# A nanobody against a Phocaeicola plebeius response regulator

The target is a response regulator transcription factor from Phocaeicola plebeius, or possibly one domain of it.

Target sequence: MLKSADINELTLAIQTILKGGQYLCKRFKTILNRMQTEEQIKEQLTLREMEVLQAIAKGFNTREIADLLHVSNNTIETHRKSLMSKLEARNAVDLVLKAINLGIIPLDSK

Starting nanobody, numbered sequentially along the chain: QVQLQESGGGLVQAGGSLRLSCAASGNISSIHVMGWYRQAPGKEREFVAAINRRGNTLYADSVKGRFTISRDNAKNTVYLQMNSLKPEDTAVYYCASGSRHYWGQGTQVTVSS

In silico complex, binder last:
């Protein structure tokens, strides 16, 4: 989770606070914000929305996902709209890129 | 209108491998996604893997990295290569169309410890 360099920065921030000052290194803030944002978004996604997102990331279209999940095309379109709203995405490509950048789905290797 | 026939199941020791086959015949032009499902005793049937006509694949987390789904368009056959098998993989494996309107009869996979 945290890299060794990030742990050193955390230690320094704690020591600064103990001296009565506030120290917030840029890397420490960036790491905390990313972890909180990923966890917050993961908690907003329903199980079905996560399934749809994973299928979109693997190149499945709406009809294929509807067939796979045994629901209507309209149901899948509703989930796609919800996903785009929650991840603030403008289209499917943007949705997948944002999900990868947030750590919700892995990069498209193996 | 579509017939699905599984083959390749059997008994194998943990850590071993099996390759399942699913031959499709009939009105196959209407099938967009093919997949594998499995059902262990006393459990609901669960998704394992799927493949579309373009070759894109999707896997359940429990099998990712160990199972590989593939297809042979000339034979209208979908394969499931199962490696590093665990006792937890013991189940009847079913080939199905994506809409789950068409199912094979199932093939037993038993993984002994």

All structures and effects on binding described here are a prediction model's estimates, and none has been measured.

## The binder's loops at target Phe60, Asp67 and His70

The first trial takes the starting design as its reference and changes binder asparagine 56 to threonine. Once this mutation is made, the predicted interaction is severely undermined. In the reference, Asn56 of CDR2 lies against target Gly59 and Phe60, whereas the variant has no reliable docked structure. Threonine is shorter and branches near the backbone, which may suit this target loop poorly.

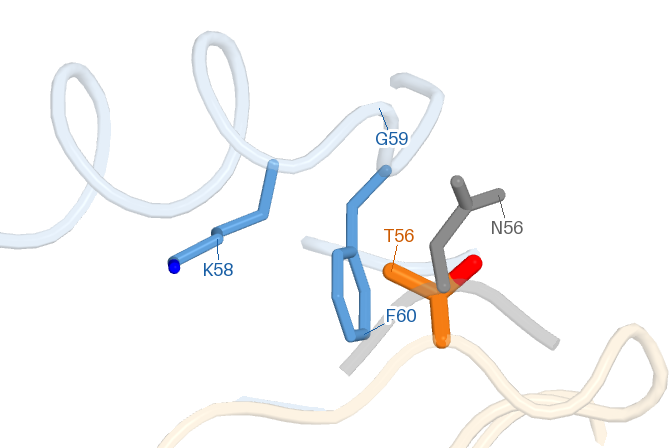
Binder asparagine 56 to threonine beside target Lys58, Gly59 and Phe60, with the old side chain gray, the new one orange and target residues blue. In every panel, a dashed line is a polar contact in that particular model; only those that persist from model to model count as bonds in the text.

Changing glycine 98 to isoleucine in CDR3 should make binding much weaker. Gly98 only grazes target Asp67, and with isoleucine the model cannot place the binder convincingly. A branched hydrocarbon may be an awkward neighbor for that carboxylate, or may restrict the loop's shape.

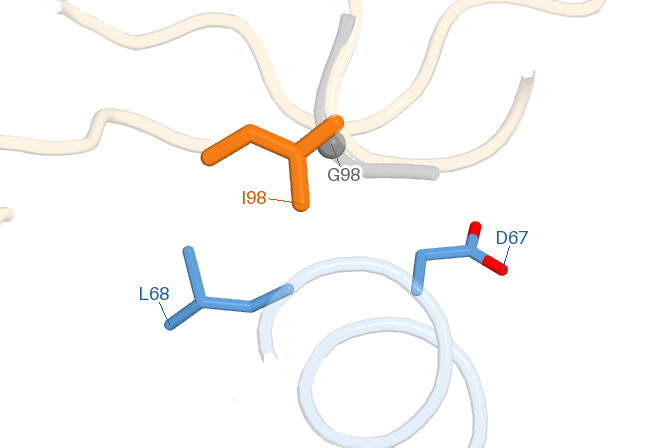
Glycine 98 to isoleucine near target Asp67 and Leu68, with the variant laid onto the reference pose.

The next trial combines leucine 58 to threonine, serine 99 to glycine and arginine 100 to serine. This variant is predicted to bind less strongly than the reference. Binder Leu58 packs against target Gln54, Ala55 and Phe60. Threonine keeps Phe60, reaches Leu68 and hydrogen bonds to target Lys58, but gives up Gln54 and Ala55. Gly99 makes only glancing contact, while Ser100 and framework Tyr37 gain hydrogen bonds to target His70. Lost hydrophobic packing may outweigh the new bonds, though the mutations are not separated here.

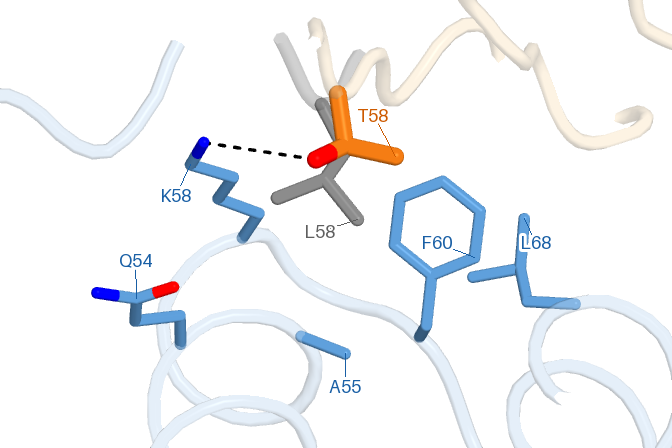
Binder leucine 58 to threonine among target Gln54, Ala55, Lys58, Phe60 and Leu68.

With serine 99 changed to histidine, the predicted interaction stays about as it is. Both residues merely brush target Asp67, so the larger ring apparently finds nothing more to hold.

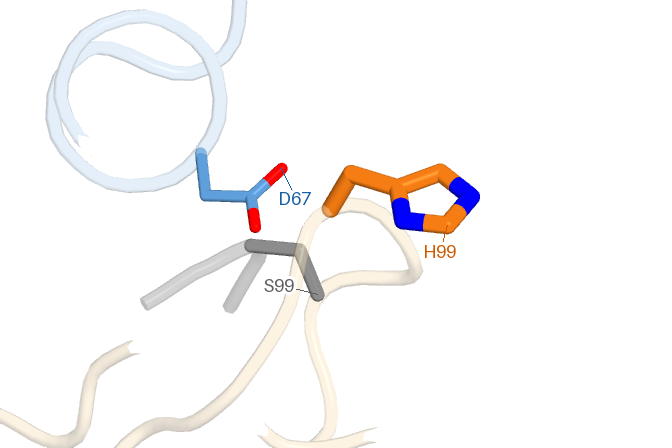
Serine 99 to histidine near target Asp67.

Changing histidine 101 to serine should make little difference to binding. Binder His101 rests on target His70, and serine has no lasting contact, which suggests that this pairing of rings contributes little.

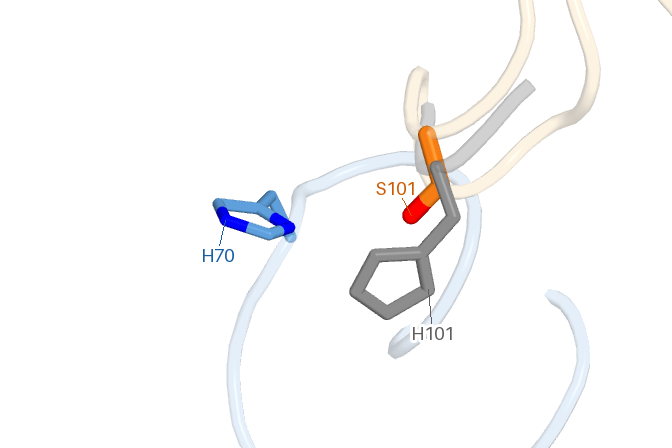
Histidine 101 to serine near target His70.

## CDR2 at target Gly59 and Glu64, and the neighboring CDR3

A variant with alanine 50 to methionine, asparagine 56 to tryptophan and serine 99 to asparagine is predicted to bind far less strongly than the reference. No dependable complex emerges. In the reference, Ala50 sits just within reach of target Phe60 and Leu68, Asn56 lies on Gly59 and Phe60, and Ser99 skims Asp67. Two larger side chains near Phe60 could crowd the interface, but no single mutation can be blamed.

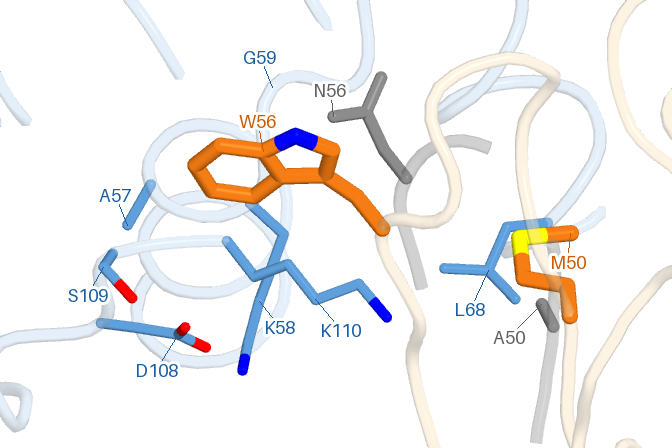
Asparagine 56 to tryptophan and alanine 50 to methionine, with target Ala57, Lys58, Gly59, Leu68 and residues 108 to 110.

Once binder arginine 54 becomes glutamine, the modelled interaction is roughly preserved. Arginine forms a salt bridge with target Glu64 and a hydrogen bond to the Gly59 backbone, while glutamine hardly reaches Glu64. Binder Asn56 also loses its packing on Gly59. However, binder Asn52 picks up a bond to that backbone, and Val33 and Ala50 settle against target Asp67 and Leu68, respectively. These adjustments may compensate for the missing salt bridge.

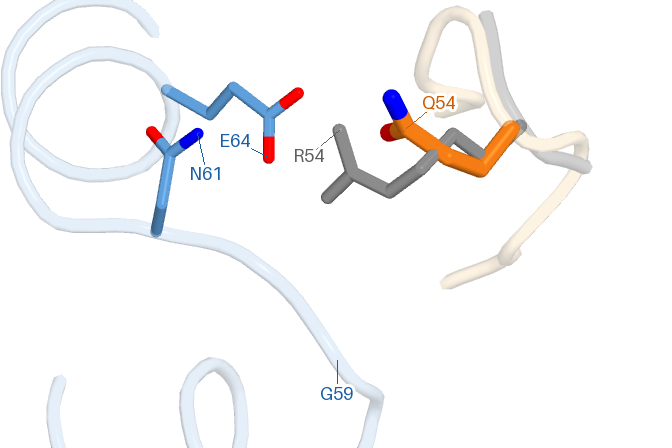
Binder arginine 54 to glutamine beside target Gly59, Asn61 and Glu64.

Changing asparagine 52 to leucine should weaken binding greatly. Asn52 both packs against target Glu64 and hydrogen bonds to it, and the leucine variant cannot be docked with confidence. Leucine is similar in size but cannot donate a side-chain hydrogen bond, so it probably covers the carboxylate without satisfying it.

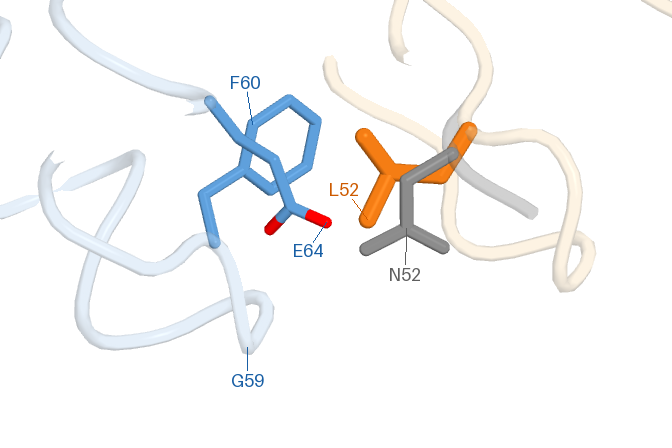
Asparagine 52 to leucine beside target Gly59, Phe60 and Glu64.

In the model, a variant with glycine 98 to arginine, serine 99 to glycine and arginine 100 to serine binds about as strongly as the reference. Arg98 and Gly99 skim target Asp67 and His70, and Ser100 skims His70, with no salt bridge forming. Position 98 can therefore hold a large residue in this setting, so size alone is unlikely to explain the isoleucine result. The mutations at 99 and 100 also accompanied threonine 58, and their tolerance here points tentatively to that threonine as the earlier liability.

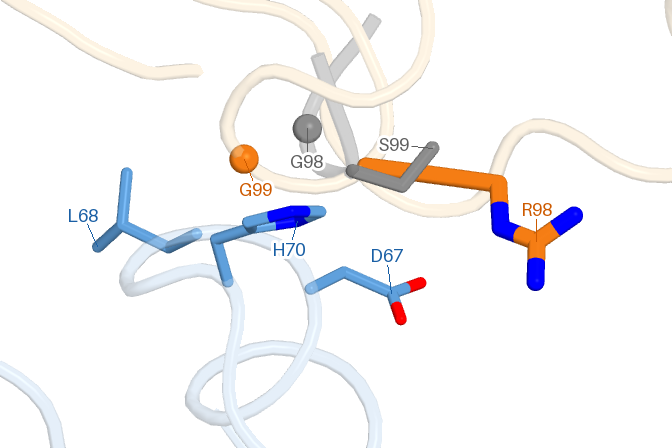
Glycine 98 to arginine and serine 99 to glycine near target Asp67, Leu68 and His70.

Once asparagine 56 is changed to aspartate, the predicted interaction is undermined. Aspartate retains the packing on target Phe60 but loses Gly59. It has nearly the shape of asparagine, but carries a charge and lacks the amide donor. Together with the threonine result, this suggests that both shape and polar character matter here.

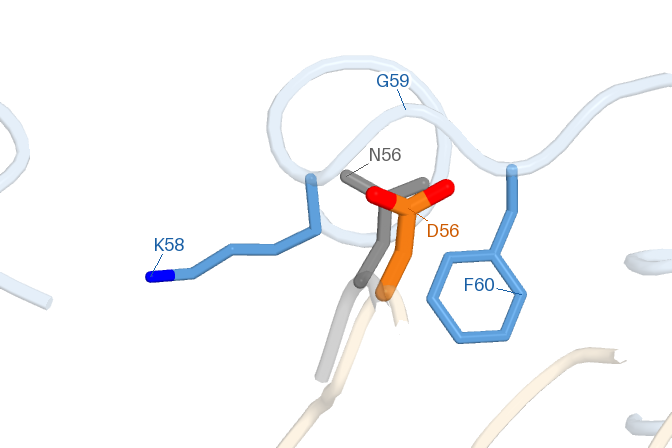
Asparagine 56 to aspartate beside target Lys58, Gly59 and Phe60.

## CDR1 and CDR3 along the target from Glu64 to Val71

Changing methionine 34 to isoleucine in CDR1 should make binding tighter, and this variant becomes the reference. Neither residue makes sustained contact with the target, yet binder Ala50 now packs on target Leu68 and framework Trp103 on His70. Position 34 usually points into a nanobody's core, so the effect is probably indirect, perhaps through the seating of the loops.

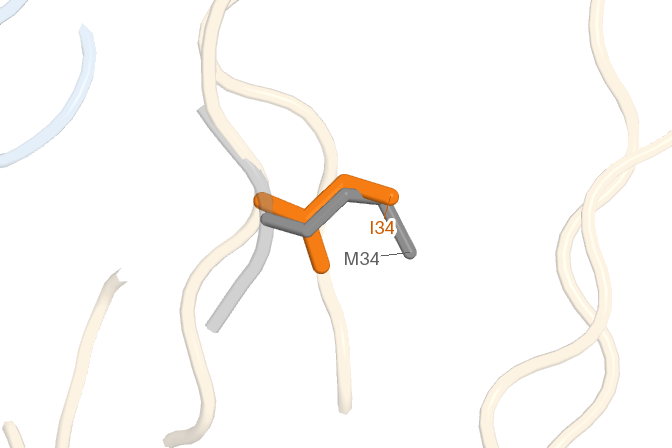
Methionine 34 to isoleucine, with no target residue close enough to be drawn.

The arginine 100 to tryptophan variant is predicted to bind less strongly than this reference. In the updated complex, Arg100 packs on target His70 and hydrogen bonds to its backbone. Tryptophan also packs on and bonds to His70. Elsewhere, binder Val33 gains contact with target Asp67, while binder Leu58 loses target Gln54. The bulky ring may shift the binder, but these contacts do not clearly explain the decline.

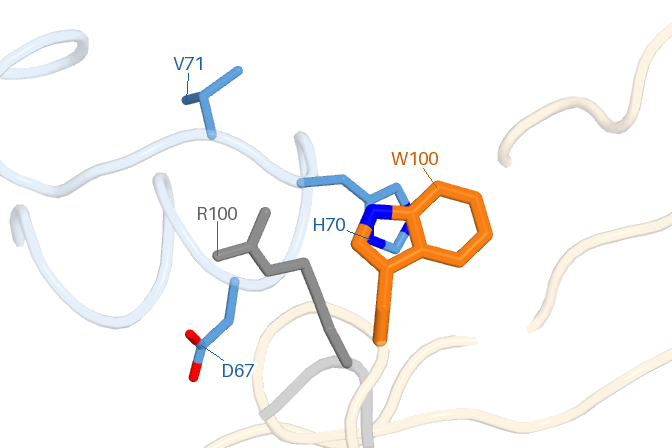
Arginine 100 to tryptophan near target Asp67, His70 and Val71.

Once valine 33 is shortened to alanine, the predicted interaction is strengthened, and the mutation joins Ile34 in the reference. Alanine keeps valine's packing on target Phe60, Glu64 and Leu68. In addition, the backbones of binder His32 and Ala33 now hydrogen bond to target Asp67, Gly98 pairs backbone to backbone with the same residue, and Asn56 bonds to the backbone of target Lys58. The smaller side chain plausibly lets the main chain approach closely enough to form these bonds.

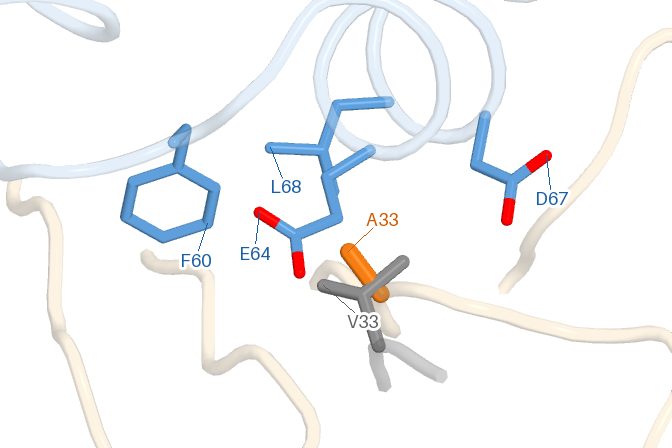
Valine 33 to alanine among target Phe60, Glu64, Asp67 and Leu68.

Changing serine 99 to proline, arginine 100 to proline and histidine 101 to glycine together should tighten binding, and all three are carried forward. Ser99 only brushes target His70 and Val71, whereas Pro99 packs against Val71. Arg100 has no stable contact in the Ala33 design, and Pro100 just grazes His70, as do both the old and new residues at 101. Binder Tyr37 loses its packing on His70. The prolines may stiffen CDR3 while offering Val71 a nonpolar partner, but the credit belongs to the set.

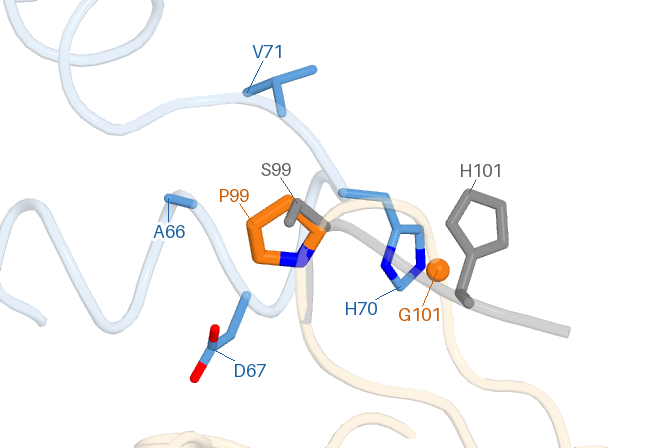
Serine 99 to proline and histidine 101 to glycine near target Ala66, Asp67, His70 and Val71.

The proline 100 to leucine variant is expected to bind about as strongly as the reference. Leucine loses the faint contact with target His70, and binder Pro99 no longer packs on Val71. Neither Pro100 nor that packing therefore seems essential, and the reference stays unchanged.

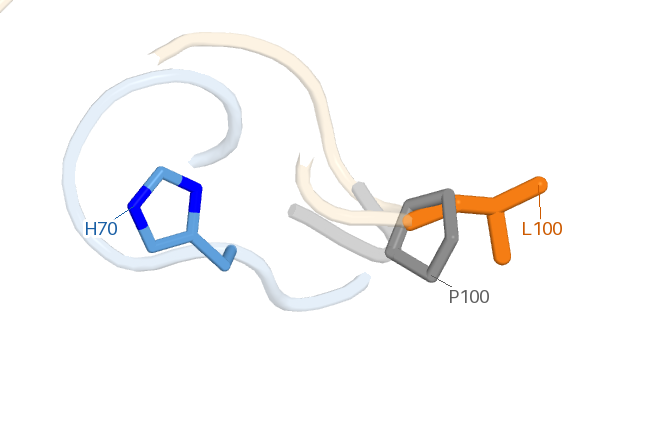
Proline 100 to leucine near target His70.

Once histidine 32 to tyrosine, asparagine 52 to histidine and proline 99 to leucine are introduced together, the predicted interaction is severely undermined. In the reference, His32 lies against target Arg63 and Glu64 and bonds to Asp67 through its backbone. Asn52 packs on Phe60 and Glu64 while bonding to the latter, and Pro99 meets Val71. The variant yields no trustworthy complex. The earlier leucine result makes replacing Asn52 a suspect, although any of the three could contribute.

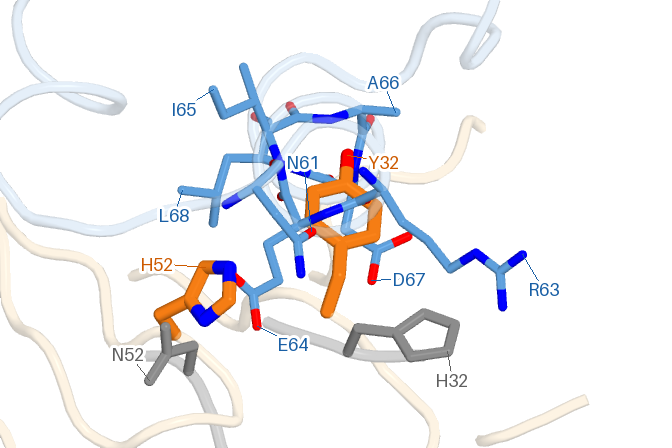
Histidine 32 to tyrosine and asparagine 52 to histidine near target Asn61 and Arg63 to Leu68, with the variant laid onto the reference pose.

## The whole interface

The best design carries Ala33, Ile34, Pro99, Pro100 and Gly101. Its interface is modelled with confidence, and it is predicted to bind far more strongly than the starting nanobody.

Final sequence: QVQLQESGGGLVQAGGSLRLSCAASGNISSIHAIGWYRQAPGKEREFVAAINRRGNTLYADSVKGRFTISRDNAKNTVYLQMNSLKPEDTAVYYCASGPPGYWGQGTQVTVSS

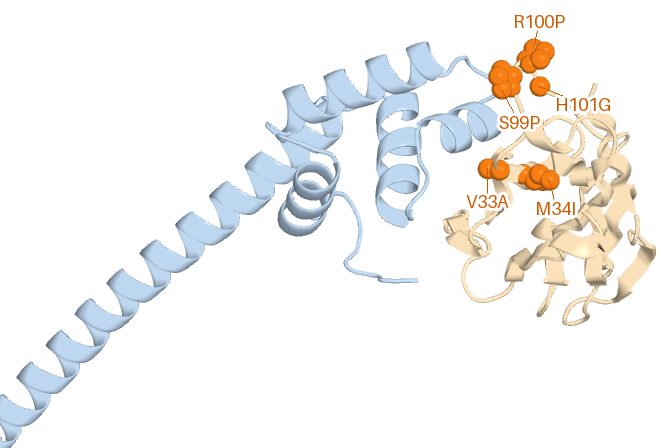
The final complex, with the target pale blue, the binder pale orange and side chains that differ from the start as orange spheres.

The predictions favor a close fit over target Phe60, Glu64 and Leu68. A small alanine at binder position 33 suits this patch, with the backbone at 32, 33 and 98 bonding to target Asp67 and isoleucine at 34 apparently helping indirectly. CDR2 does best keeping Asn52 for target Glu64, Asn56 for Phe60 and the Lys58 backbone, and probably a hydrophobic leucine at 58. The salt bridge from binder Arg54 appears replaceable. Near target His70 and Val71, the Pro99, Pro100 and Gly101 combination is favored, although these positions tolerate several side chains.

The predictions argue against leucine at binder position 52, threonine or aspartate at 56, isoleucine at 98 and tryptophan at 100, and less certainly against added bulk near target Phe60.